Recognition of a restriction endonuclease control protein by a nanobody

The nanobody in this study covered a largely helical surface of a restriction endonuclease control protein from Bacilli. Two stretches of the target chain came together there, presenting nonpolar side chains among histidines, acidic residues and the backbone of short loops.

Target sequence: MSDNKFIISIGKTIAHLRKVHNLSQEDLAELSDTHRTYLSEVEGGKRNPTITVLKKMVDSFDISMSSFFKMVEEKND

Starting nanobody: QWQLVESGGGLVQAGGSLRLSCTASGFTGRILTMAWYRQTAGNEREWVAFITYNGKALYAKSVKGRFTISRDNAKNTVYLQMNSLKPEDTAVYYCATEEQDPETFMPSRYWGQGTPVTVSS

Predicted starting complex, target first:
């Protein structure tokens, strides 16, 4: 998987989790202690988040990083 | 077999308070996030409040400052303390939870049956 496809898949997975919980981008940004614009760029595949920022977003859903990346890999394959 | 059992709904005058509760039982996996939604006739369910396993809470703008969500993880129970109730808060209130599948570790969402709340003017 190319780096671009990987970053896009991460963003899609975050957006999927957010939408399943009926949260706006503003809601998830508040929950994960990030900015809405930053989150929007991550979801759109426009930004490669640091590992610690990504963990804040994933922790908002009470899932492990391993489970999150399993979801990322399943969406690409 | 899993259950989500809501209670605490009823009729209350405007300005009053109610406390809703919802207990999750019969799930084989870990209970993750818990939330409250509400629905009026002819409309989609509206998110009200959300709480993570570790107690981080988030609220819809229409209820912030009036409602408080909390949870007791030992009892797998989520609460919604509703203060300063308004007629527009009249709805059927639904408990929702995420359960982590014990084998795949993937989350799935489950819904309660709903508890009606009526706020009279």
């Amino acid at each position: 998987m190319s780096d671009n496809k990987f970053i896009i898949s991460i963003g899609k997975t975050i957006a999927h989790l957010r939408k399943v919980h009926n949260l706006s981008q503003e809601d998830l940004a508040e929950l994960s202690d990030t900015h809405r614009t930053y989150l929007s760029e991550v979801e759109g595949g426009k930004r490669n988040p640091t590992i610690t920022v990504l963990k804040k977003m994933v922790d908002s859903f009470d899932i492990s990083m391993s489970s999150f990346f399993k979801m990322v890999e399943e969406k690409n394959d | 077999q899993w259950q989500l059992v809501e209670s605490g709904g009823g009729l209350v005058q405007a300005g009053g308070s109610l406390r809703l509760s919802c207990t999750a039982s019969g799930f084989t996996g870990r209970i993750l996030t818990m939330a409250w939604y509400r629905q009026t006739a002819g409309n989609e369910r509206e998110w009200v409040a959300f709480i993570t396993y570790n107690g981080k809470a988030l609220y819809a703008k229409s209820v912030k400052g009036r409602f408080t969500i909390s949870r007791d993880n030992a009892k797998n129970t989520v609460y919604l303390q509703m203060n300063s109730l308004k007629p527009e808060d009249t709805a059927v209130y639904y408990c929702a939870t995420e359960e982590q599948d014990p084998e795949t570790f993937m989350p799935s969402r489950y819904w309660g049956q709903g508890t009606p709340v009526t706020v009279s003017s």

At the start, the binder's CDR1 loop lay against target Phe61 and Asp62, while CDR2 reached target His21, Asp27, Glu30, Leu31 and Asp62. CDR3 met target Val20, His21, Ile63 and Met71, and the framework touched the region around target Asn22. Each variant was made from the best design so far, called the reference, and compared with it. All structures and outcomes here were computed predictions, and none was tested by experiment.

1. The first variant combined L58Y in CDR2 with F105L in CDR3. Binder Leu58 had rested against target Asp27 and Glu30, and Phe105 had grazed target Ser67. The prediction made the pair a loser for binding, and the starting design remained the reference. No reliable placement emerged for the variant, so contacts could not explain the loss.

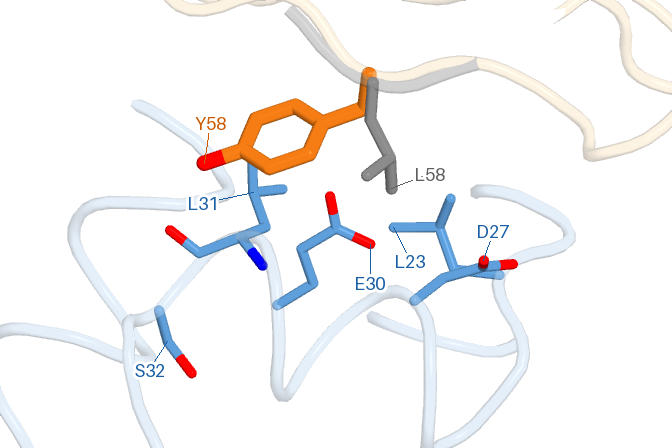
L58Y laid onto the earlier pose near target Asp27, Glu30 and Leu31, with the old side chain gray, the new one orange and target residues blue. These views use one predicted model apiece and draw its polar contacts as dashes; the description keeps to bonds found in a majority of the models.

2. F105E and M106E put two carboxylates into CDR3, where Phe105 had skimmed target Ser67 and Met106 had leaned on target Met71. Together they pushed predicted binding sharply upward, and the variant became the reference. Glu105 hydrogen-bonded to target Ser67, while Glu106 formed a hydrogen bond with target His16 and a salt bridge with target Lys75. Elsewhere, binder Trp47 left the interface and binder Phe50 gained contact with target Leu23. This polar, partly basic edge of the site probably suited acids better than hydrophobic groups, although the share of each edit was unknown.

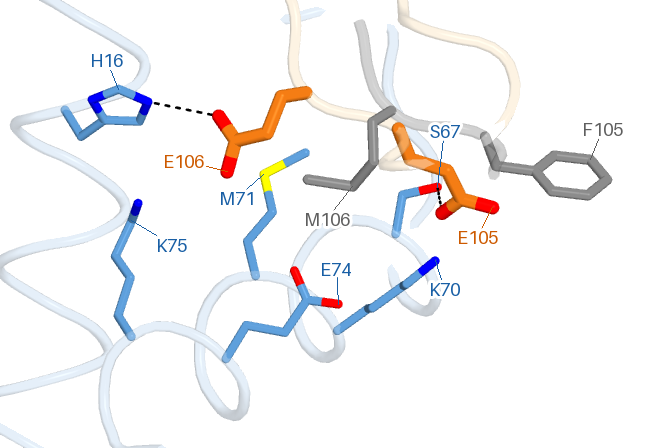
F105E and M106E with target His16, Ser67, Met71 and Lys75.

3. F50N and E98N replaced a CDR2 ring that lay on target Leu23 and Leu31 and a CDR3 glutamate that lay on target Val20 and His21. Owing to these edits, the modelled complex weakened, and neither was kept. Asn50 only brushed target Leu31, Asn98 retained target His21 alone, and binder Thr33 lost its hold on target His21 and Phe61. Short amides were probably poor covers for these largely nonpolar patches.

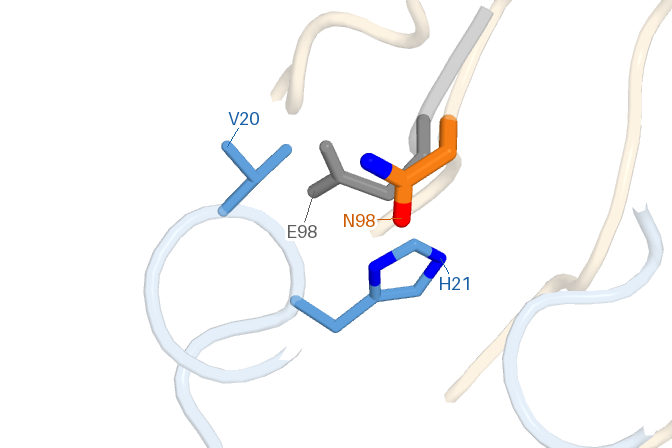
E98N beside target Val20 and His21.

4. S108L and R109Y altered neighbours in CDR3. Ser108 had made glancing contact with target Val20, and Arg109 had hydrogen-bonded to the backbone of target His21. Once both were in the sequence, expected affinity was far lower, and the reference stood. The variant could not be positioned with confidence. Added bulk at 108 and removal of the arginine were both plausible causes.

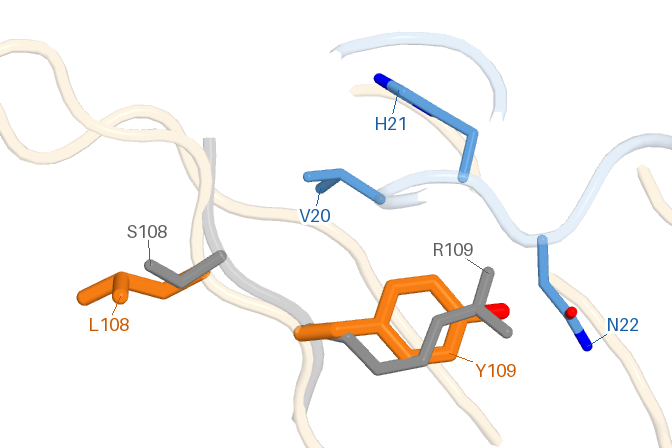
S108L and R109Y laid onto the earlier pose, with target Val20, His21 and Asn22.

5. F50V shrank the binder side chain covering target Leu23 and Leu31, while Q100I replaced a CDR3 glutamine that hydrogen-bonded to target Ser67. Binding after these edits was predicted to be greatly reduced, and they were dropped. No dependable arrangement of the complex was obtained. Valine has less reach than phenylalanine, and the isoleucine side chain cannot hydrogen-bond, so either edit could have contributed.

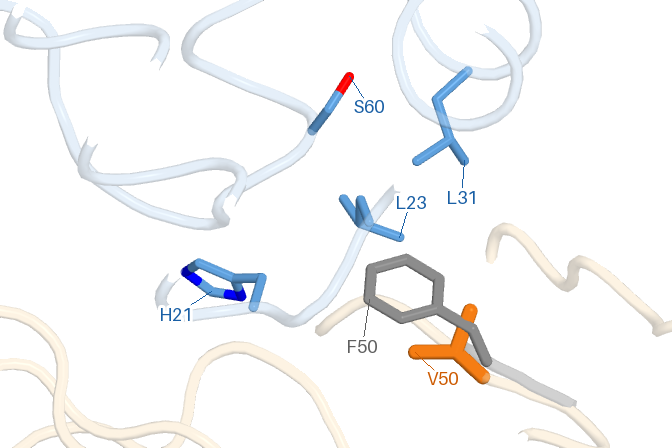
F50V laid onto the earlier pose, with target His21, Leu23, Leu31 and Ser60.

6. L32E in CDR1 and Y53F in CDR2 changed residues that both touched target Asp62, with Tyr53 also bonding to it through the binder's backbone. The pair was a heavy loser for computed binding and was not retained. The binding geometry was left uncertain. Repulsion between the new glutamate and target Asp62 was a reasonable suspicion, although loss of the tyrosine hydroxyl was not examined separately.

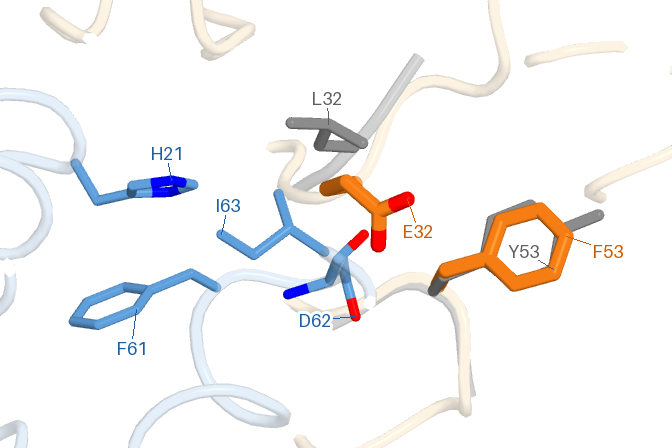
L32E and Y53F laid onto the earlier pose, with target Phe61, Asp62 and Ile63.

7. Y53Q removed the binder ring next to target Asp62, and S108Y introduced a ring where serine had scarcely reached target Val20. In essence, the edits drove predicted binding steeply downward, leaving the reference in place. There was no trustworthy structure to inspect. As in variant 4, a large residue at binder position 108 may have crowded the interface, but each case included a second edit.

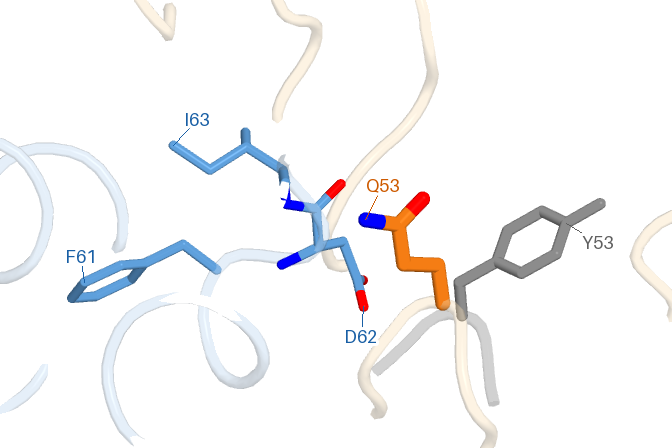
Y53Q laid onto the earlier pose, with target Phe61, Asp62 and Ile63.

8. The single edit P107V replaced a CDR3 proline nestled against target Leu17, Val20 and Met71. Because of it, the computed complex weakened greatly, and proline stayed. The variant found no convincing position on the target. Since valine is also nonpolar and of similar size, the ring's shape or its restraint of the loop backbone probably mattered more than hydrophobicity alone.

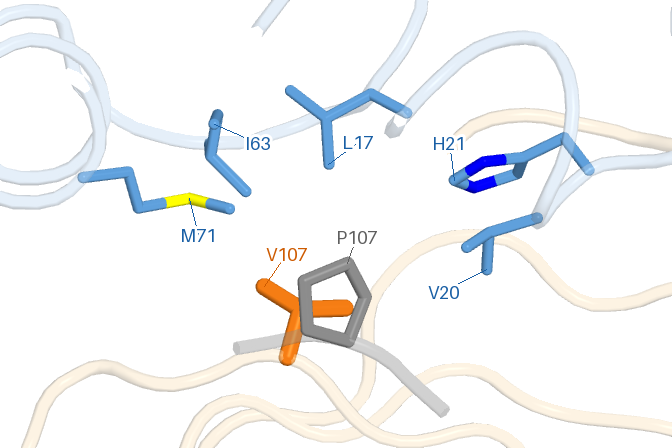
P107V among target Leu17, Val20, Ile63 and Met71.

9. E98M exchanged the binder glutamate lying against target Val20 and His21 for an uncharged, flexible side chain. With methionine in the sequence, predicted affinity was higher, and this variant became the reference. Met98 touched the same target residues, while the hydrogen bond from binder Arg109 moved from the backbone of target His21 to that of Val20. The likely benefit was that a nonpolar group could cover this patch without the cost of stripping water from a carboxylate.

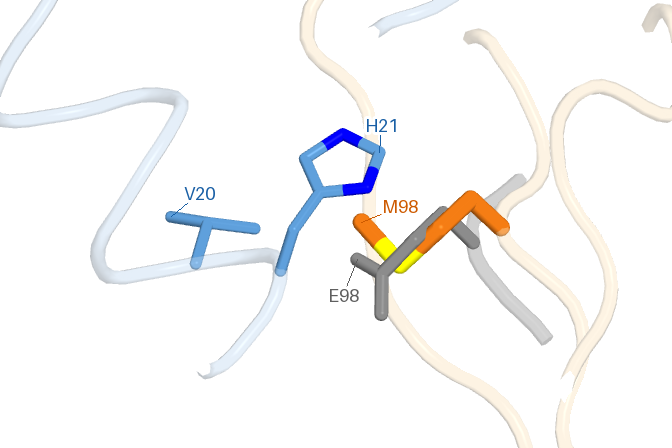
E98M beside target Val20 and His21.

10. L58G removed the CDR2 side chain that now spanned target Asp27, Glu30 and Leu31. Modelled binding after the edit was much reduced, so leucine was retained. Gly58 made only faint contact with target Leu31. Binder Lys56 lost its salt bridge to target Asp33, and binder Thr33 lost its hydrogen bond to target His21 and its contact with target Phe61. The leucine seemed both to cover the helix and to steady other parts of the interface.

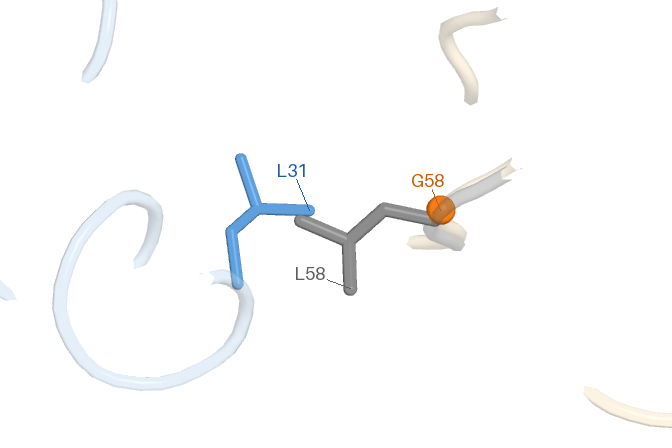
L58G near target Leu31, with the old binder laid onto the new pose.

11. P107Y and R109H placed aromatic rings in CDR3, where Pro107 had contacted target Leu17 and Met71 and Arg109 had bonded to the backbone of target Val20. By prediction, the pair lost by a wide margin, and it was set aside. Tyr107 reached target Ile63 and Met71 and hydrogen-bonded to target Ser67, while His109 lay on target Val20 and His21. However, binder Arg30, Lys56 and Glu105 lost polar links to target Asp62, Asp33 and Ser67, respectively. The tyrosine may have made its contacts at the expense of existing ones.

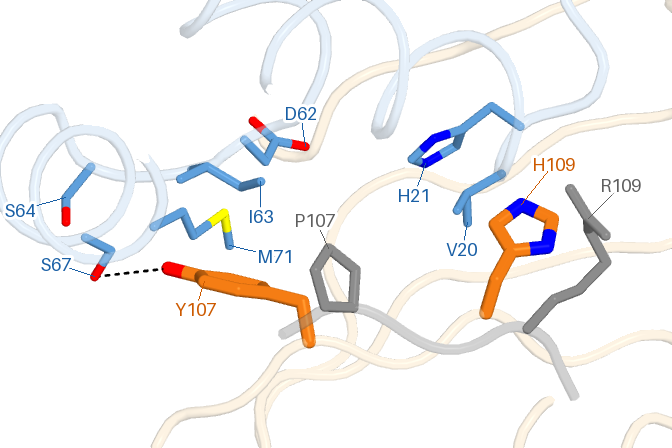
P107Y and R109H with target Val20, His21, Ile63, Ser67 and Met71.

12. T33V in CDR1 accompanied R109Y. Binder Thr33 had hydrogen-bonded to target His21, touched target Phe61 and bonded through its backbone to target Asp62, while Arg109 had engaged the backbone of target Val20. The edits pushed expected binding far down and were discarded. Val33 kept the backbone bond but lost the bond to His21 and the contact with Phe61, and Tyr109 merely rested on target His21. Valine nearly matches threonine in shape, which suggested a role for the hydroxyl, although R109Y could also have accounted for the decline.

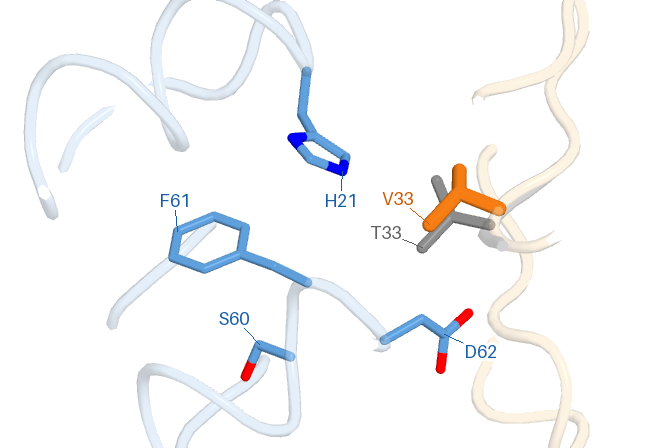
T33V with target His21, Ser60, Phe61 and Asp62.

13. Y53K and M98V changed a CDR2 residue whose backbone bonded to target Asp62 and the CDR3 residue covering target Val20 and His21. Owing to the pair, the predicted complex strengthened, and the variant became the reference. Lys53 kept the backbone bond and also lay against target Asp62, while Val98 preserved the methionine's contacts. Binder Arg71, in the framework, gained a salt bridge to target Asp62 as binder Arg30 lost its bond there, and binder Leu32 reached target His21 and Ile63. Positive charge near the aspartate and a compact nonpolar group at 98 may both have helped.

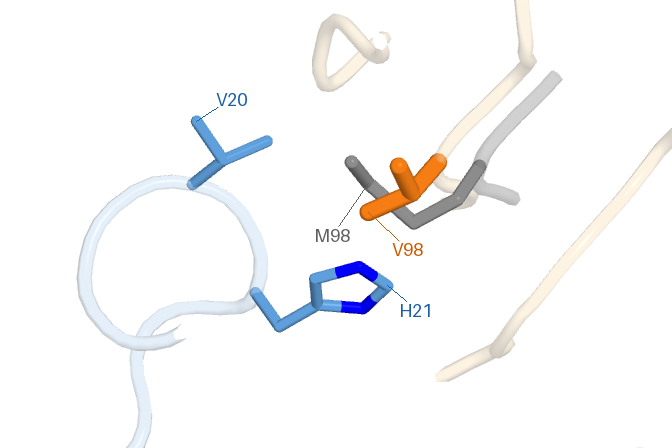
M98V beside target Val20 and His21.

14. L32H and K53N replaced the binder leucine touching target His21, Asp62 and Ile63 and the lysine next to target Asp62. Binding after these edits was computed to be far weaker, and the reference held. His32 hydrogen-bonded to the backbone of target Asp62 but no longer reached His21 or Ile63, whereas Asn53 kept the lysine's contacts. Binder Thr33 and Arg71 lost their backbone bond and salt bridge to that aspartate. The new hydrogen bond apparently did not repay these losses.

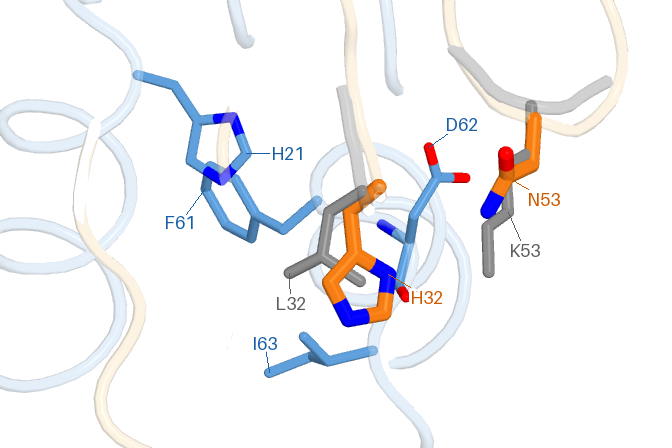
L32H and K53N with target His21, Phe61, Asp62 and Ile63.

15. T33I enlarged the binder residue set among target His21, Phe61 and Asp62. K56D reversed the charge of a CDR2 lysine that had bonded to the backbone of target Leu31 and paired with target Asp33. The combination was a severe loser for predicted binding and was not carried forward. Ile33 kept the threonine's neighbours without its hydrogen bonds, and Asp56 made no lasting contact. Lost polar bonds and repulsion from target Asp33 were both likely costs.

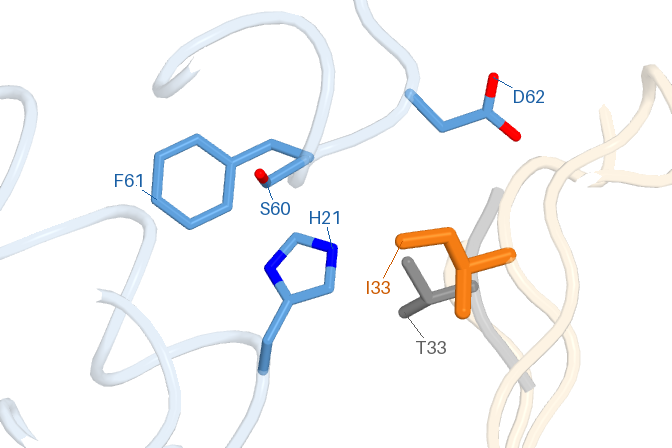
T33I with target His21, Ser60, Phe61 and Asp62.

16. T104S and S108G trimmed CDR3 residues that had only brushed target Lys70 and Val20, respectively. They moved computed binding essentially nowhere, and the reference was kept. Both new residues remained marginal to the interface, which probably explained the tolerance. Binder Arg109 lost its hydrogen bond to the backbone of target Val20, suggesting that this bond alone was not decisive.

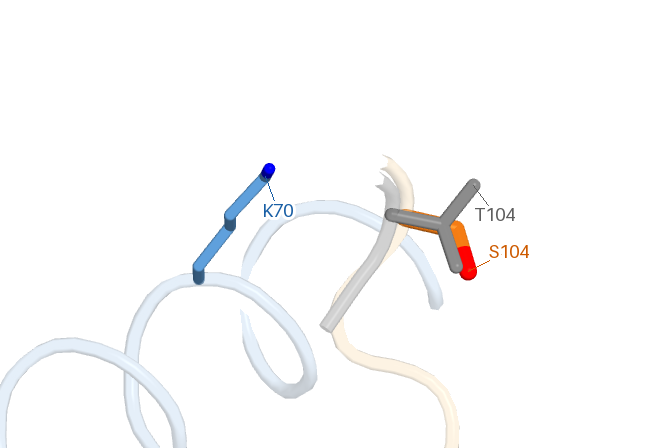
T104S near target Lys70.

17. L58I and E103D were conservative edits of the binder leucine lying across target Asp27, Glu30 and Leu31 and a CDR3 glutamate that grazed target Lys70. With them, the modelled complex stayed about as strong as before, and they were not adopted. Both new residues reproduced the old contacts, although binder Glu106 sat less closely against target His16. An aliphatic side chain of the same size appeared sufficient at 58.

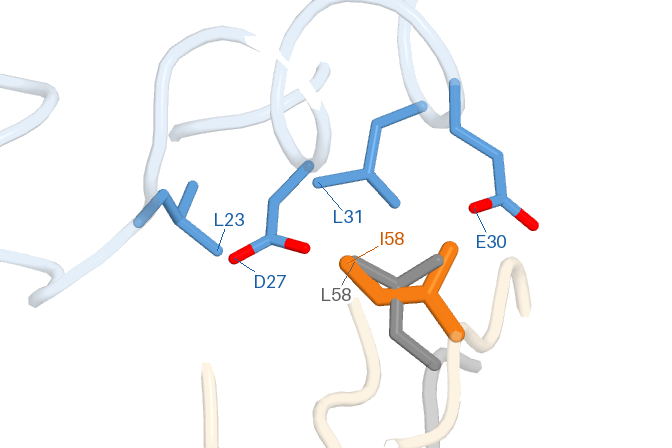
L58I with target Leu23, Asp27, Glu30 and Leu31.

The best design overall was variant 13, which differed from the start by Y53K, E98V, F105E and M106E. It was predicted to bind far better than the starting nanobody, and its interface was modelled with confidence.

Final sequence: QWQLVESGGGLVQAGGSLRLSCTASGFTGRILTMAWYRQTAGNEREWVAFITKNGKALYAKSVKGRFTISRDNAKNTVYLQMNSLKPEDTAVYYCATVEQDPETEEPSRYWGQGTPVTVSS

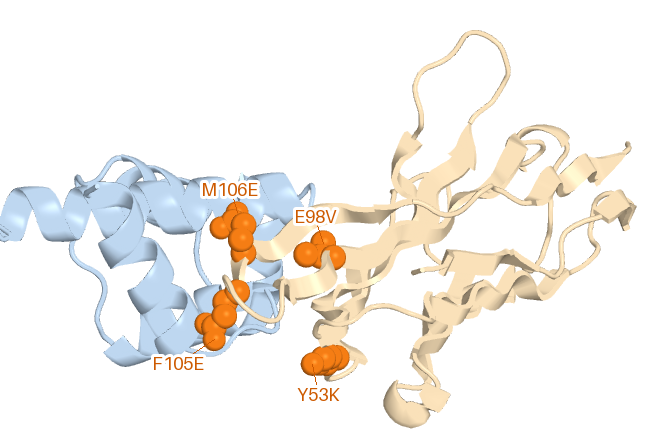
The whole final complex, with the target pale blue, the binder pale orange and side chains that differ from the start as orange spheres.

Against this target, the predictions favored nonpolar cover bordered by matched polar groups. In CDR3, they preferred methionine or valine at 98 over target Val20 and His21, proline at 107 against target Leu17 and Met71, and glutamates at 105 and 106 facing target Ser67, His16 and Lys75. In CDR2, leucine or isoleucine suited position 58. On the less direct evidence of paired edits, they also favored binder Phe50 over target Leu23 and Leu31, binder Leu32 and Thr33 between target His21 and Asp62, lysines at 53 and 56 near the target's aspartates, and retention of binder Gln100 and Arg109.

The clearest choices to avoid, because they were made singly, were glycine at binder position 58 and valine at 107. The paired predictions also argued against acids at 32 or 56, loss of the hydroxyl at 33, small residues at 50, bulky ones at 108 and aromatic rings at 109. Modest trimming at 103, 104 and 108 made little predicted difference.